# An antibody Fv against a Hydrogenophaga DUF306 protein

The binder covers a surface of β-strands and adjoining loops on a DUF306 domain-containing protein from Hydrogenophaga. Charged side chains there mingle with aromatic rings and small residues that leave the backbone within reach. Every structure and effect on binding described here is computed, not measured.

Target sequence: MTRPLNLRRRHVLLALPLTAAGCAGLSAAPAPVLVGTEWRLESLGGKDLPASSQASLTFPESGRVAGNASCNRFFGTYTQTGQKLSFSQMGSTRMACIGPAAEQETRYLAALQKATGFEVDGGRLILRLSGQEPPLRFSRVR

Starting Fv: VH: EVQLQQSGAELVKPGASVKLSCTSSGFNSGDWASQWVKQRPEEGLEWIGRIILFFNSTKYDPKFQGKATITVDTSSNTAYLQLNSLTSEDTALYYCTRRDIFGLPYKDYWGQGTLVTVSA VL: DIQMTQSPASLSASVGETVTITCRASGNIGNRLSWFQQKQGKSPQLLVYSASNLADGVPSRFSGSGSGTQYSLKINSLQPEDFGTYYCQHEGSTPYTFGGGTKLEIK

Predicted starting complex, target first:
Amino acid sequence: MTRPLNLRRRHVLLALPLTAAGCAGLSAAPAPVLVGTEWRLESLGGKDLPASSQASLTFPESGRVAGNASCNRFFGTYTQTGQKLSFSQMGSTRMACIGPAAEQETRYLAALQKATGFEVDGGRLILRLSGQEPPLRFSRVR
Amino acid sequence: EVQLQQSGAELVKPGASVKLSCTSSGFNSGDWASQWVKQRPEEGLEWIGRIILFFNSTKYDPKFQGKATITVDTSSNTAYLQLNSLTSEDTALYYCTRRDIFGLPYKDYWGQGTLVTVSA
Amino acid sequence: DIQMTQSPASLSASVGETVTITCRASGNIGNRLSWFQQKQGKSPQLLVYSASNLADGVPSRFSGSGSGTQYSLKINSLQPEDFGTYYCQHEGSTPYTFGGGTKLEIK
Repeated sequence: MTRPLNLRRRHVLLALPLTAAGCAGLSAAPAPVLVGTEWRLESLGGKDLPASSQASLTFPESGRVAGNASCNRFFGTYTQTGQKLSFSQMGSTRMACIGPAAEQETRYLAALQKATGFEVDGGRLILRLSGQEPPLRFSRVR
Repeated sequence: EVQLQQSGAELVKPGASVKLSCTSSGFNSGDWASQWVKQRPEEGLEWIGRIILFFNSTKYDPKFQGKATITVDTSSNTAYLQLNSLTSEDTALYYCTRRDIFGLPYKDYWGQGTLVTVSA
Repeated sequence: DIQMTQSPASLSASVGETVTITCRASGNIGNRLSWFQQKQGKSPQLLVYSASNLADGVPSRFSGSGSGTQYSLKINSLQPEDFGTYYCQHEGSTPYTFGGGTKLEIK
């Protein structure tokens, strides 16, 4: 009886598992809230965009994403689990678009399709992309 | 400048329905959140609801669920508010407003308001 | 549902004075807080969005601040054209409720 109770002395040490539960609480730290946020694209392909750029990313409702791709507006859905993030294929408007804005739009939409996760740090959003591609970097509009 | 033009004042009887309109120049209605706001005389603003056509998403304040129906006609760039089973509590000024959901450029527009008077 | 408590309900001040109007949200709204001005007989006009960003054409004497559940609109050097009613509105989650309003009278 007393020797199997060595496990019961470890039950007394079970007060330490509350410390381990605290670590689980850190892994469940405030889930980053994307819904309701709006962002300006600051960096694409590792290059900073001009301050005049109108490329954006918004999360108007849970599971819904929208934005300005430079020429056209886009919309779709997203799936979030913790800091994992992926986007659906995007629908868009069909304005005629040429030159640097058309190139930026194509690259931005393609990059969004490669999103795998995100980080939010106050006024910044960072989207991690698959492969070894530079992340997308955003500043908060709202 | 872009404007939201609302339909004219309505005088209606209790129990009836009314459908208010809000026409935009220069907007594609699907690109915006079209919203409606109520203001009773000498009272504050009450959010009724909004529609985002691209998401097929309409949301209402619970107090207006069943009272109000918001729709949009993209061919005419017109948003509508239908109010059913009117009572004296529905006597108010009704505003339409539109907000950009795409983040940039930021824009927010309000119509001039439509007065609805419910009187026996 | 998130409720907005706006104070004061009314306020009298002289031209040149500085006033502050506050809104408290019953839950976190993530800085999705707007301020509107409504002049007698007119539609509301946006002053501030996202708690602190001035809308286009709004004089710099207006400023918004706050985070979480506590937000303020400050008007420096009041001008005669600033009288009217001020409302906050949140867009944290639907319904996007308004504060009760603050009637500002200029002496």

The prefixes H: and L: mark the binder's heavy and light chains, and residues without a prefix belong to the target. Numbering runs sequentially along each chain and follows no antibody scheme. Each step makes one change to the current lead, which is initially the starting Fv.

## CDR-H3 across the strands

Step 1. H:Leu104 packs against Arg40, Gln54, Ser56 and Val141, and its backbone hydrogen-bonds to Asn68. Can the H:L104P variant out-bind the current lead?

Prediction: No, it falls short. The model finds no dependable pose for it. Proline reaches less far than leucine and constrains the backbone, either of which could spoil the fit.

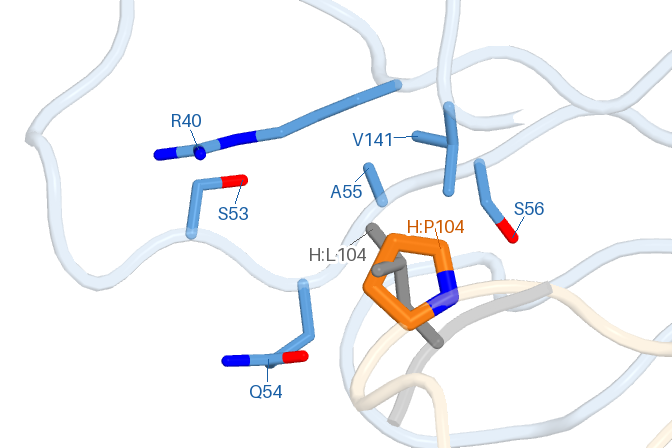
H:L104P near Arg40, Gln54, Ser56 and Val141, with the old side chain gray, the new one orange and target residues blue. Each close-up shows one of several predicted models, with close polar atoms joined by dashes; the text follows the consensus of the predictions, so the two can differ.

Step 2. H:Asp100 forms a salt bridge with Arg73. Compare the H:D100N variant with the current lead: which binds more tightly?

Prediction: The current lead, by a wide margin. The variant cannot be placed with confidence. Asparagine keeps aspartate's size but lacks its charge, so the attraction to Arg73 is probably part of what is lost.

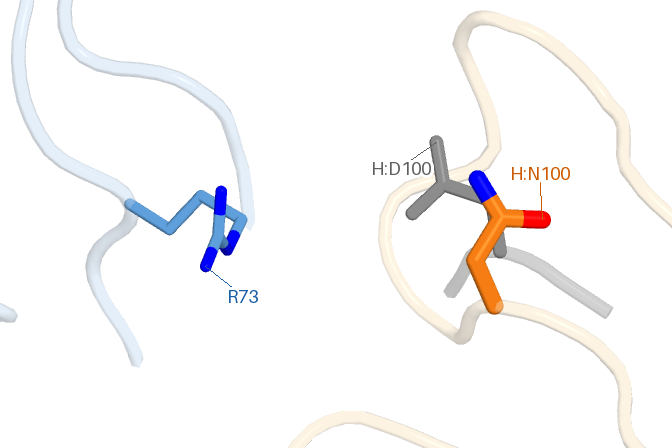
H:D100N beside Arg73.

Step 3. H:L104F puts an aromatic ring where leucine meets Arg40, Gln54, Ser56 and Val141. Would it be expected to raise or lower binding?

Prediction: Lower it, most likely, and sharply. No convincing complex emerges. Both residues are hydrophobic, but a broad, rigid ring may not fit the space that leucine occupies.

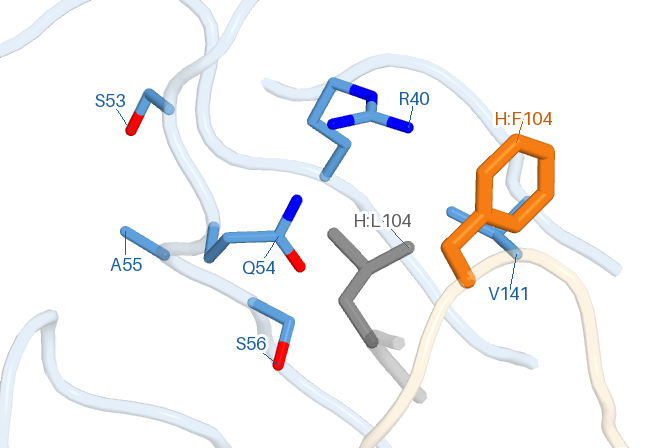
H:L104F, overlaid on the current lead's pose, near Arg40, Gln54, Ser56 and Val141.

Step 4. H:Phe102 lies against Ala66, Gly67 and Arg73, with a backbone hydrogen bond to Ser56. Which way does affinity move with H:F102S?

Prediction: Steeply downward, and the binding pose becomes uncertain. Alanine and glycine offer a low, flat surface on which a ring can rest, and serine is probably too small and polar to cover it.

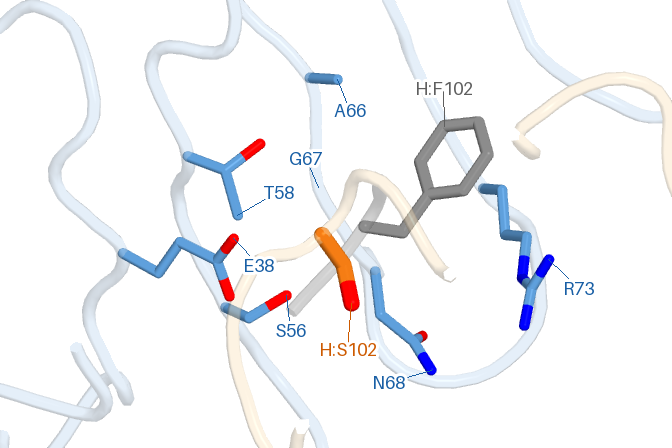
H:F102S, overlaid on the current lead's pose, near Ser56, Ala66, Gly67 and Arg73.

Step 5. H:Ile101 hydrogen-bonds to Thr58 through its backbone. Can the H:I101V variant out-bind the current lead?

Prediction: No, it falls far short, with no reliable placement on the target. Valine has the same backbone and just one carbon fewer, so the contacts do not explain a loss this large.

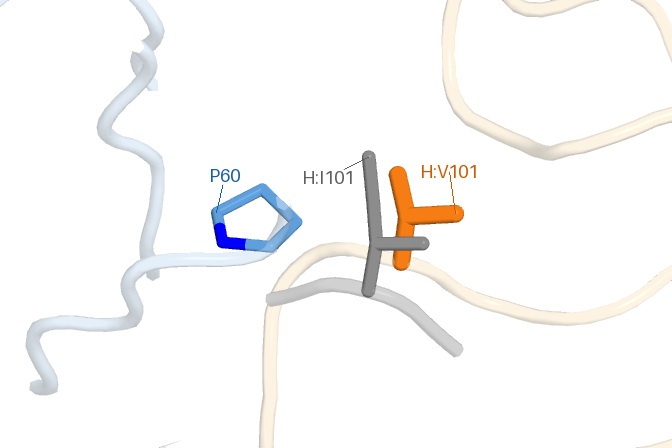
H:I101V near Pro60.

## CDR-H2 and the light chain

Step 6. H:Arg50 makes a salt bridge with Glu61 in a target loop. Which binds more tightly, the H:R50G variant or the current lead?

Prediction: The current lead, by far. The model cannot settle on a pose for the variant. Removing the side chain removes a positive partner for Glu61, which may help anchor this edge of the interface.

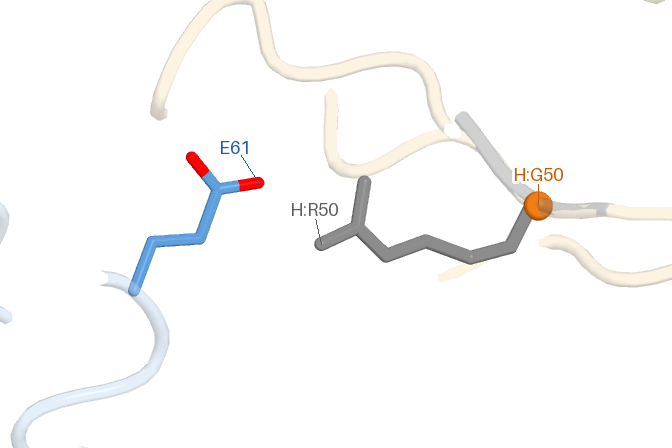
H:R50G, overlaid on the current lead's pose, with Glu61.

Step 7. L:Gly30, in CDR-L1, has no lasting contact with the target. Would L:G30R be expected to raise or lower binding?

Prediction: Neither; it would likely leave binding about the same. The arginine hydrogen-bonds to the backbone of Val35, but the cost of ordering a long, flexible side chain may cancel that gain. The change is not kept.

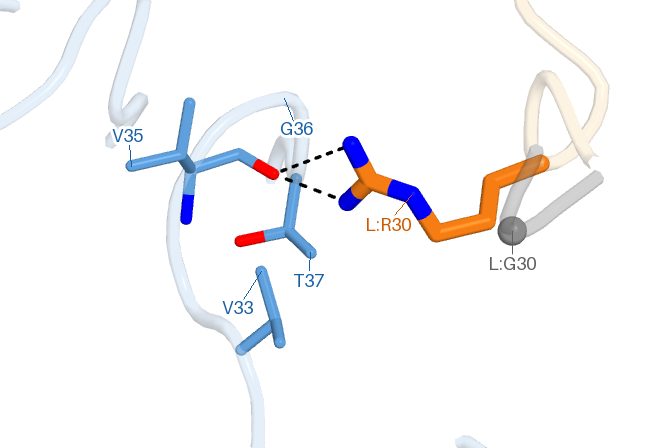
L:G30R near Val35 and Gly36.

Step 8. L:Tyr49 is a framework residue that makes no consistent contact with the target. Which way does affinity move with L:Y49F?

Prediction: Downward, and the modelled pose is doubtful. Only a hydroxyl is removed. It might support the neighboring binder loops, but the target contacts offer no explanation.

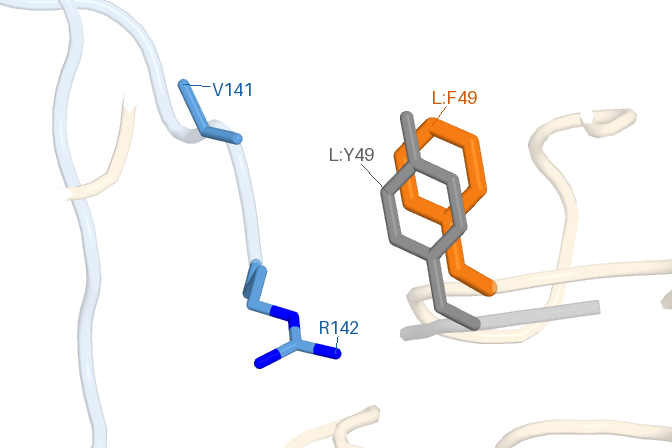
L:Y49F near Val141 and Arg142.

Step 9. H:R50N replaces the arginine that pairs with Glu61 with a short, neutral amide. Can this variant out-bind the current lead?

Prediction: No, it falls well short and yields no trustworthy pose. Taken with the glycine result, this suggests that polarity alone is not enough and that the position needs arginine's reach, its charge or both.

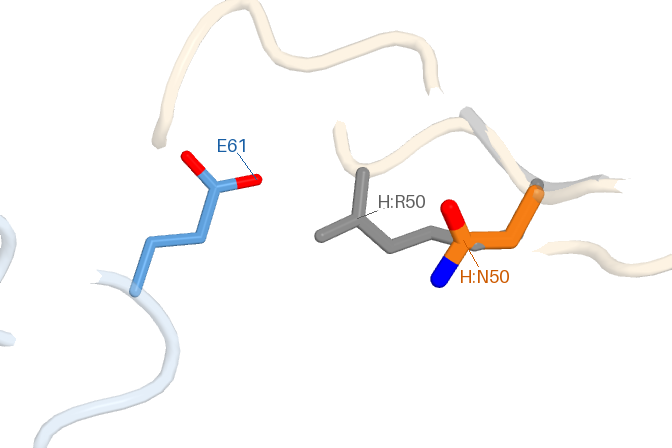
H:R50N, overlaid on the current lead's pose, with Glu61.

## Side-chain shape in CDR-H3

Step 10. H:L104I swaps the leucine against Arg40, Gln54, Ser56 and Val141 for its isomer. Which binds more tightly, the variant or the current lead?

Prediction: The current lead, by a long way. The variant has no well-defined docking position. Isoleucine branches closer to the backbone, and since proline and phenylalanine also lose, leucine's particular shape seems to matter more than hydrophobicity alone.

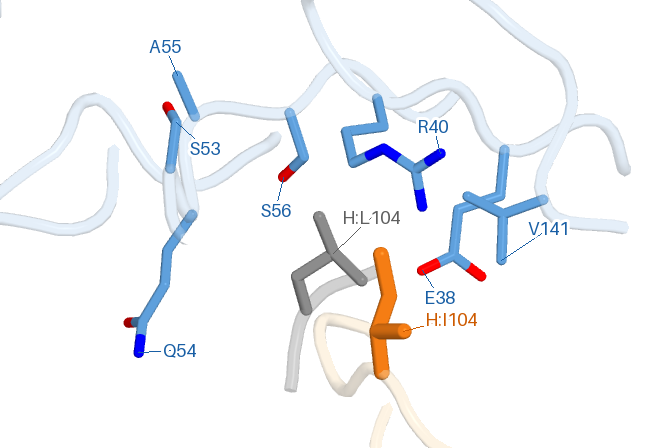
H:L104I near Arg40, Gln54, Ser56 and Val141.

Step 11. H:D100E lengthens the acidic side chain that pairs with Arg73. Would it be expected to raise or lower binding?

Prediction: Lower it greatly, most likely, leaving the pose unresolved. Glutamate keeps the charge and asparagine kept the size, yet neither substitutes. The position appears to need a carboxylate close to the backbone, whether to meet Arg73 or to shape the loop.

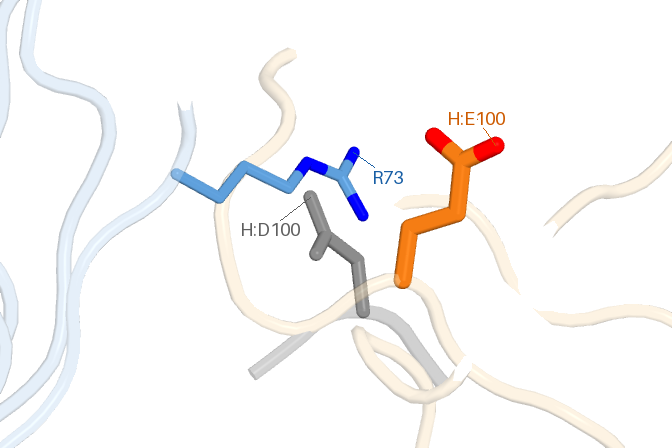
H:D100E, overlaid on the current lead's pose, with Arg73.

Step 12. H:F102Y adds a hydroxyl to the ring resting on Ala66, Gly67 and Arg73. Which way does affinity move?

Prediction: Far downward, without a credible pose. The hydroxyl may lack room or a hydrogen-bonding partner. Together with the serine result, this points to a snug site for an unsubstituted, nonpolar ring.

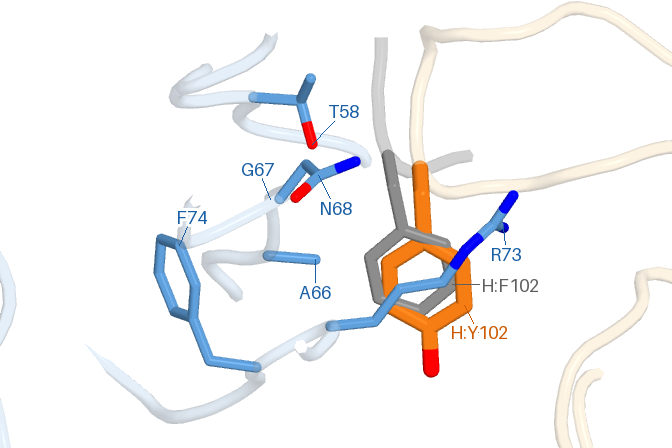
H:F102Y near Ala66, Gly67, Arg73 and Phe74.

Step 13. H:Pro105 only grazes Gln54 and Arg73. Can the H:P105N variant out-bind the current lead?

Prediction: Yes, it can, and it becomes the current lead. The asparagine makes no steady target contact, but other residues adjust. H:Phe102 gains packing against Phe74 and a backbone-to-backbone hydrogen bond with Asn68, while H:Leu104 loses its own bond to Asn68. In CDR-H2, H:Phe55 now also rests against Glu61. Releasing proline's backbone constraint plausibly lets CDR-H3 settle more closely onto the strands.

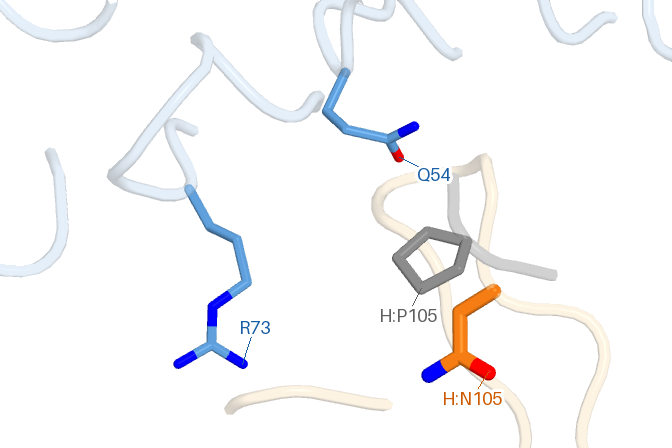
H:P105N near Gln54 and Arg73.

## Around the Pro60–Glu61 loop

Step 14. H:Ile52, in CDR-H2, lightly brushes Glu61. Compare the H:I52L variant with the current lead, which now carries H:P105N: which binds more tightly?

Prediction: The current lead does. Leucine packs against Glu61, but H:Phe55 loses its packing on both Pro60 and Glu61. The new contact seems to come at the expense of more useful ones nearby.

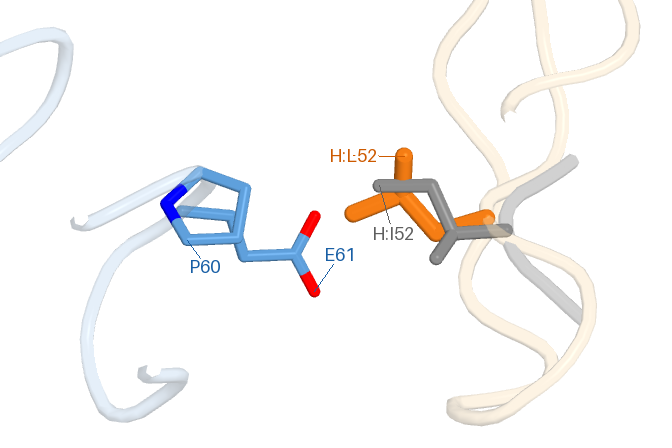
H:I52L near Pro60 and Glu61.

Step 15. H:Phe55 packs against Pro60, Glu61 and Arg64, with a backbone hydrogen bond to Arg64. Would H:F55W be expected to raise or lower binding?

Prediction: Lower it, most likely. Tryptophan keeps that packing and also reaches Phe75, but the binder shifts. H:Phe54 gains contact with Thr93, and L:Arg32 and L:Gly92 hydrogen-bond to the backbones of Pro60 and Ser62, respectively. Meanwhile the bond to Arg64 disappears, as do those from H:Ser57 to Glu61, H:Ile101 to Thr58 and H:Phe102 to Ser56. The larger ring apparently pushes the binder out of a better alignment.

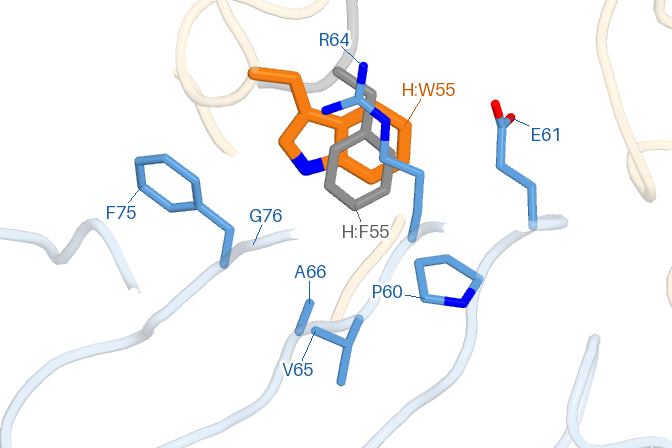
H:F55W near Pro60, Glu61, Arg64 and Phe75.

## Near the Gly36–Glu38 strand

Step 16. H:Gly103, in CDR-H3, makes only glancing contact with Glu38, Ser56 and Thr58. Which way does affinity move with H:G103S?

Prediction: Strongly downward, and the model no longer places the binder reliably. There may be no room for a side chain here, or the loop may need a backbone conformation that only glycine adopts easily.

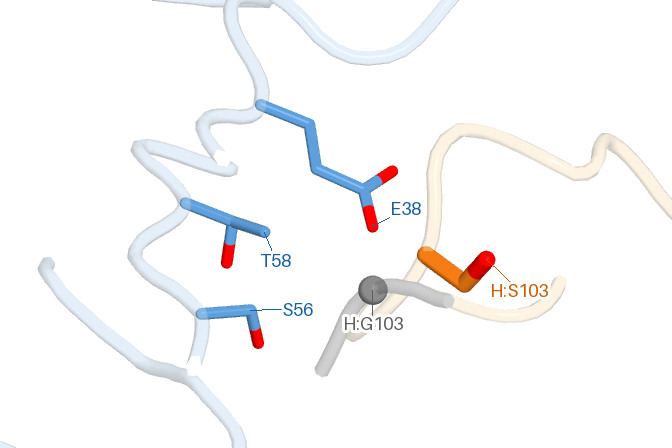
H:G103S near Glu38, Ser56 and Thr58.

Step 17. L:Gly92, in CDR-L3, has no persistent contact with the target in the current lead. Can the L:G92L variant out-bind that design?

Prediction: Yes, by a wide margin, and the change is kept. Leucine packs against Gly36. A target glycine leaves its backbone exposed, and covering it with a nonpolar side chain probably extends the close-fitting surface.

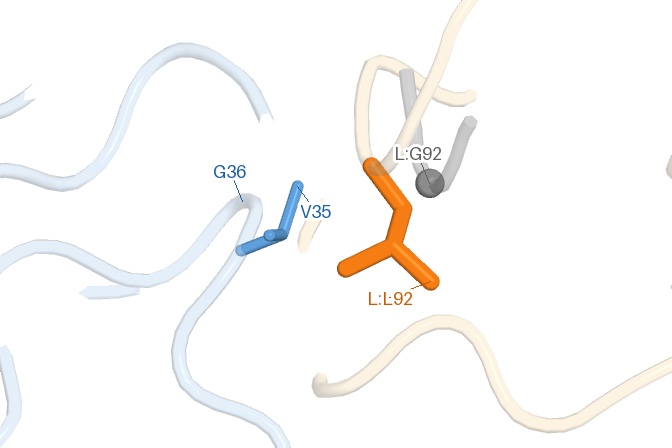
L:G92L near Val35 and Gly36.

## What this target wants from a binder

The best design carries H:P105N/L:G92L. Its modelled interface is confident, and it is predicted to bind far better than the starting Fv.

Final Fv: VH: EVQLQQSGAELVKPGASVKLSCTSSGFNSGDWASQWVKQRPEEGLEWIGRIILFFNSTKYDPKFQGKATITVDTSSNTAYLQLNSLTSEDTALYYCTRRDIFGLNYKDYWGQGTLVTVSA VL: DIQMTQSPASLSASVGETVTITCRASGNIGNRLSWFQQKQGKSPQLLVYSASNLADGVPSRFSGSGSGTQYSLKINSLQPEDFGTYYCQHELSTPYTFGGGTKLEIK

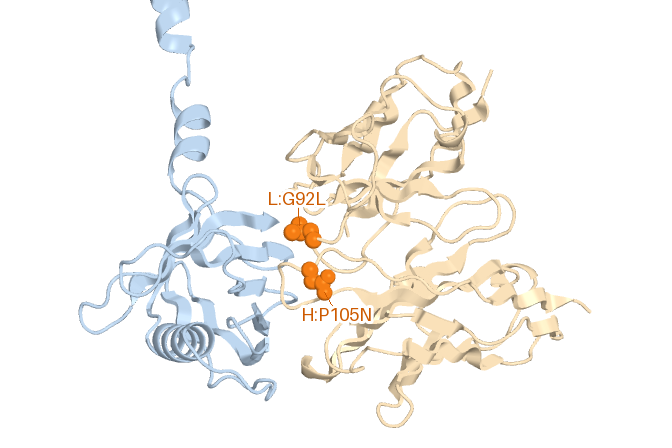
The whole final complex, with the target pale blue, the binder pale orange and the side chains that differ from the start shown as orange spheres.

The predictions favor a precisely shaped CDR-H3 lying across the strands. That means phenylalanine at H:102 over Ala66, Gly67, Arg73 and Phe74, glycine at H:103, and leucine at H:104 against Arg40, Gln54 and Ser56. Isoleucine is preferred to valine at H:101, and asparagine to proline at H:105. Aspartate is favored at H:100, although its salt bridge is absent from the final model, where H:Asp31 still pairs with Arg73. H:Tyr106, whose position is untested, hydrogen-bonds to Glu38 and packs against Val141.

At the Pro60–Glu61 loop, the predictions favor arginine at H:50 to pair with Glu61, phenylalanine at H:55 for packing, and isoleucine beside it at H:52. On the light chain, they favor nonpolar leucine at L:92 over Gly36 and tyrosine at L:49. L:Glu91 supplies a salt bridge to Arg142, though no step probes it.

They disfavor removing the charge at H:50 or H:100, enlarging the rings at H:55 or H:102, and assuming that similar residues are interchangeable in CDR-H3. Both predicted gains come from positions that barely met the target, if at all, but an added contact is no guarantee: it has to fit without displacing those already there.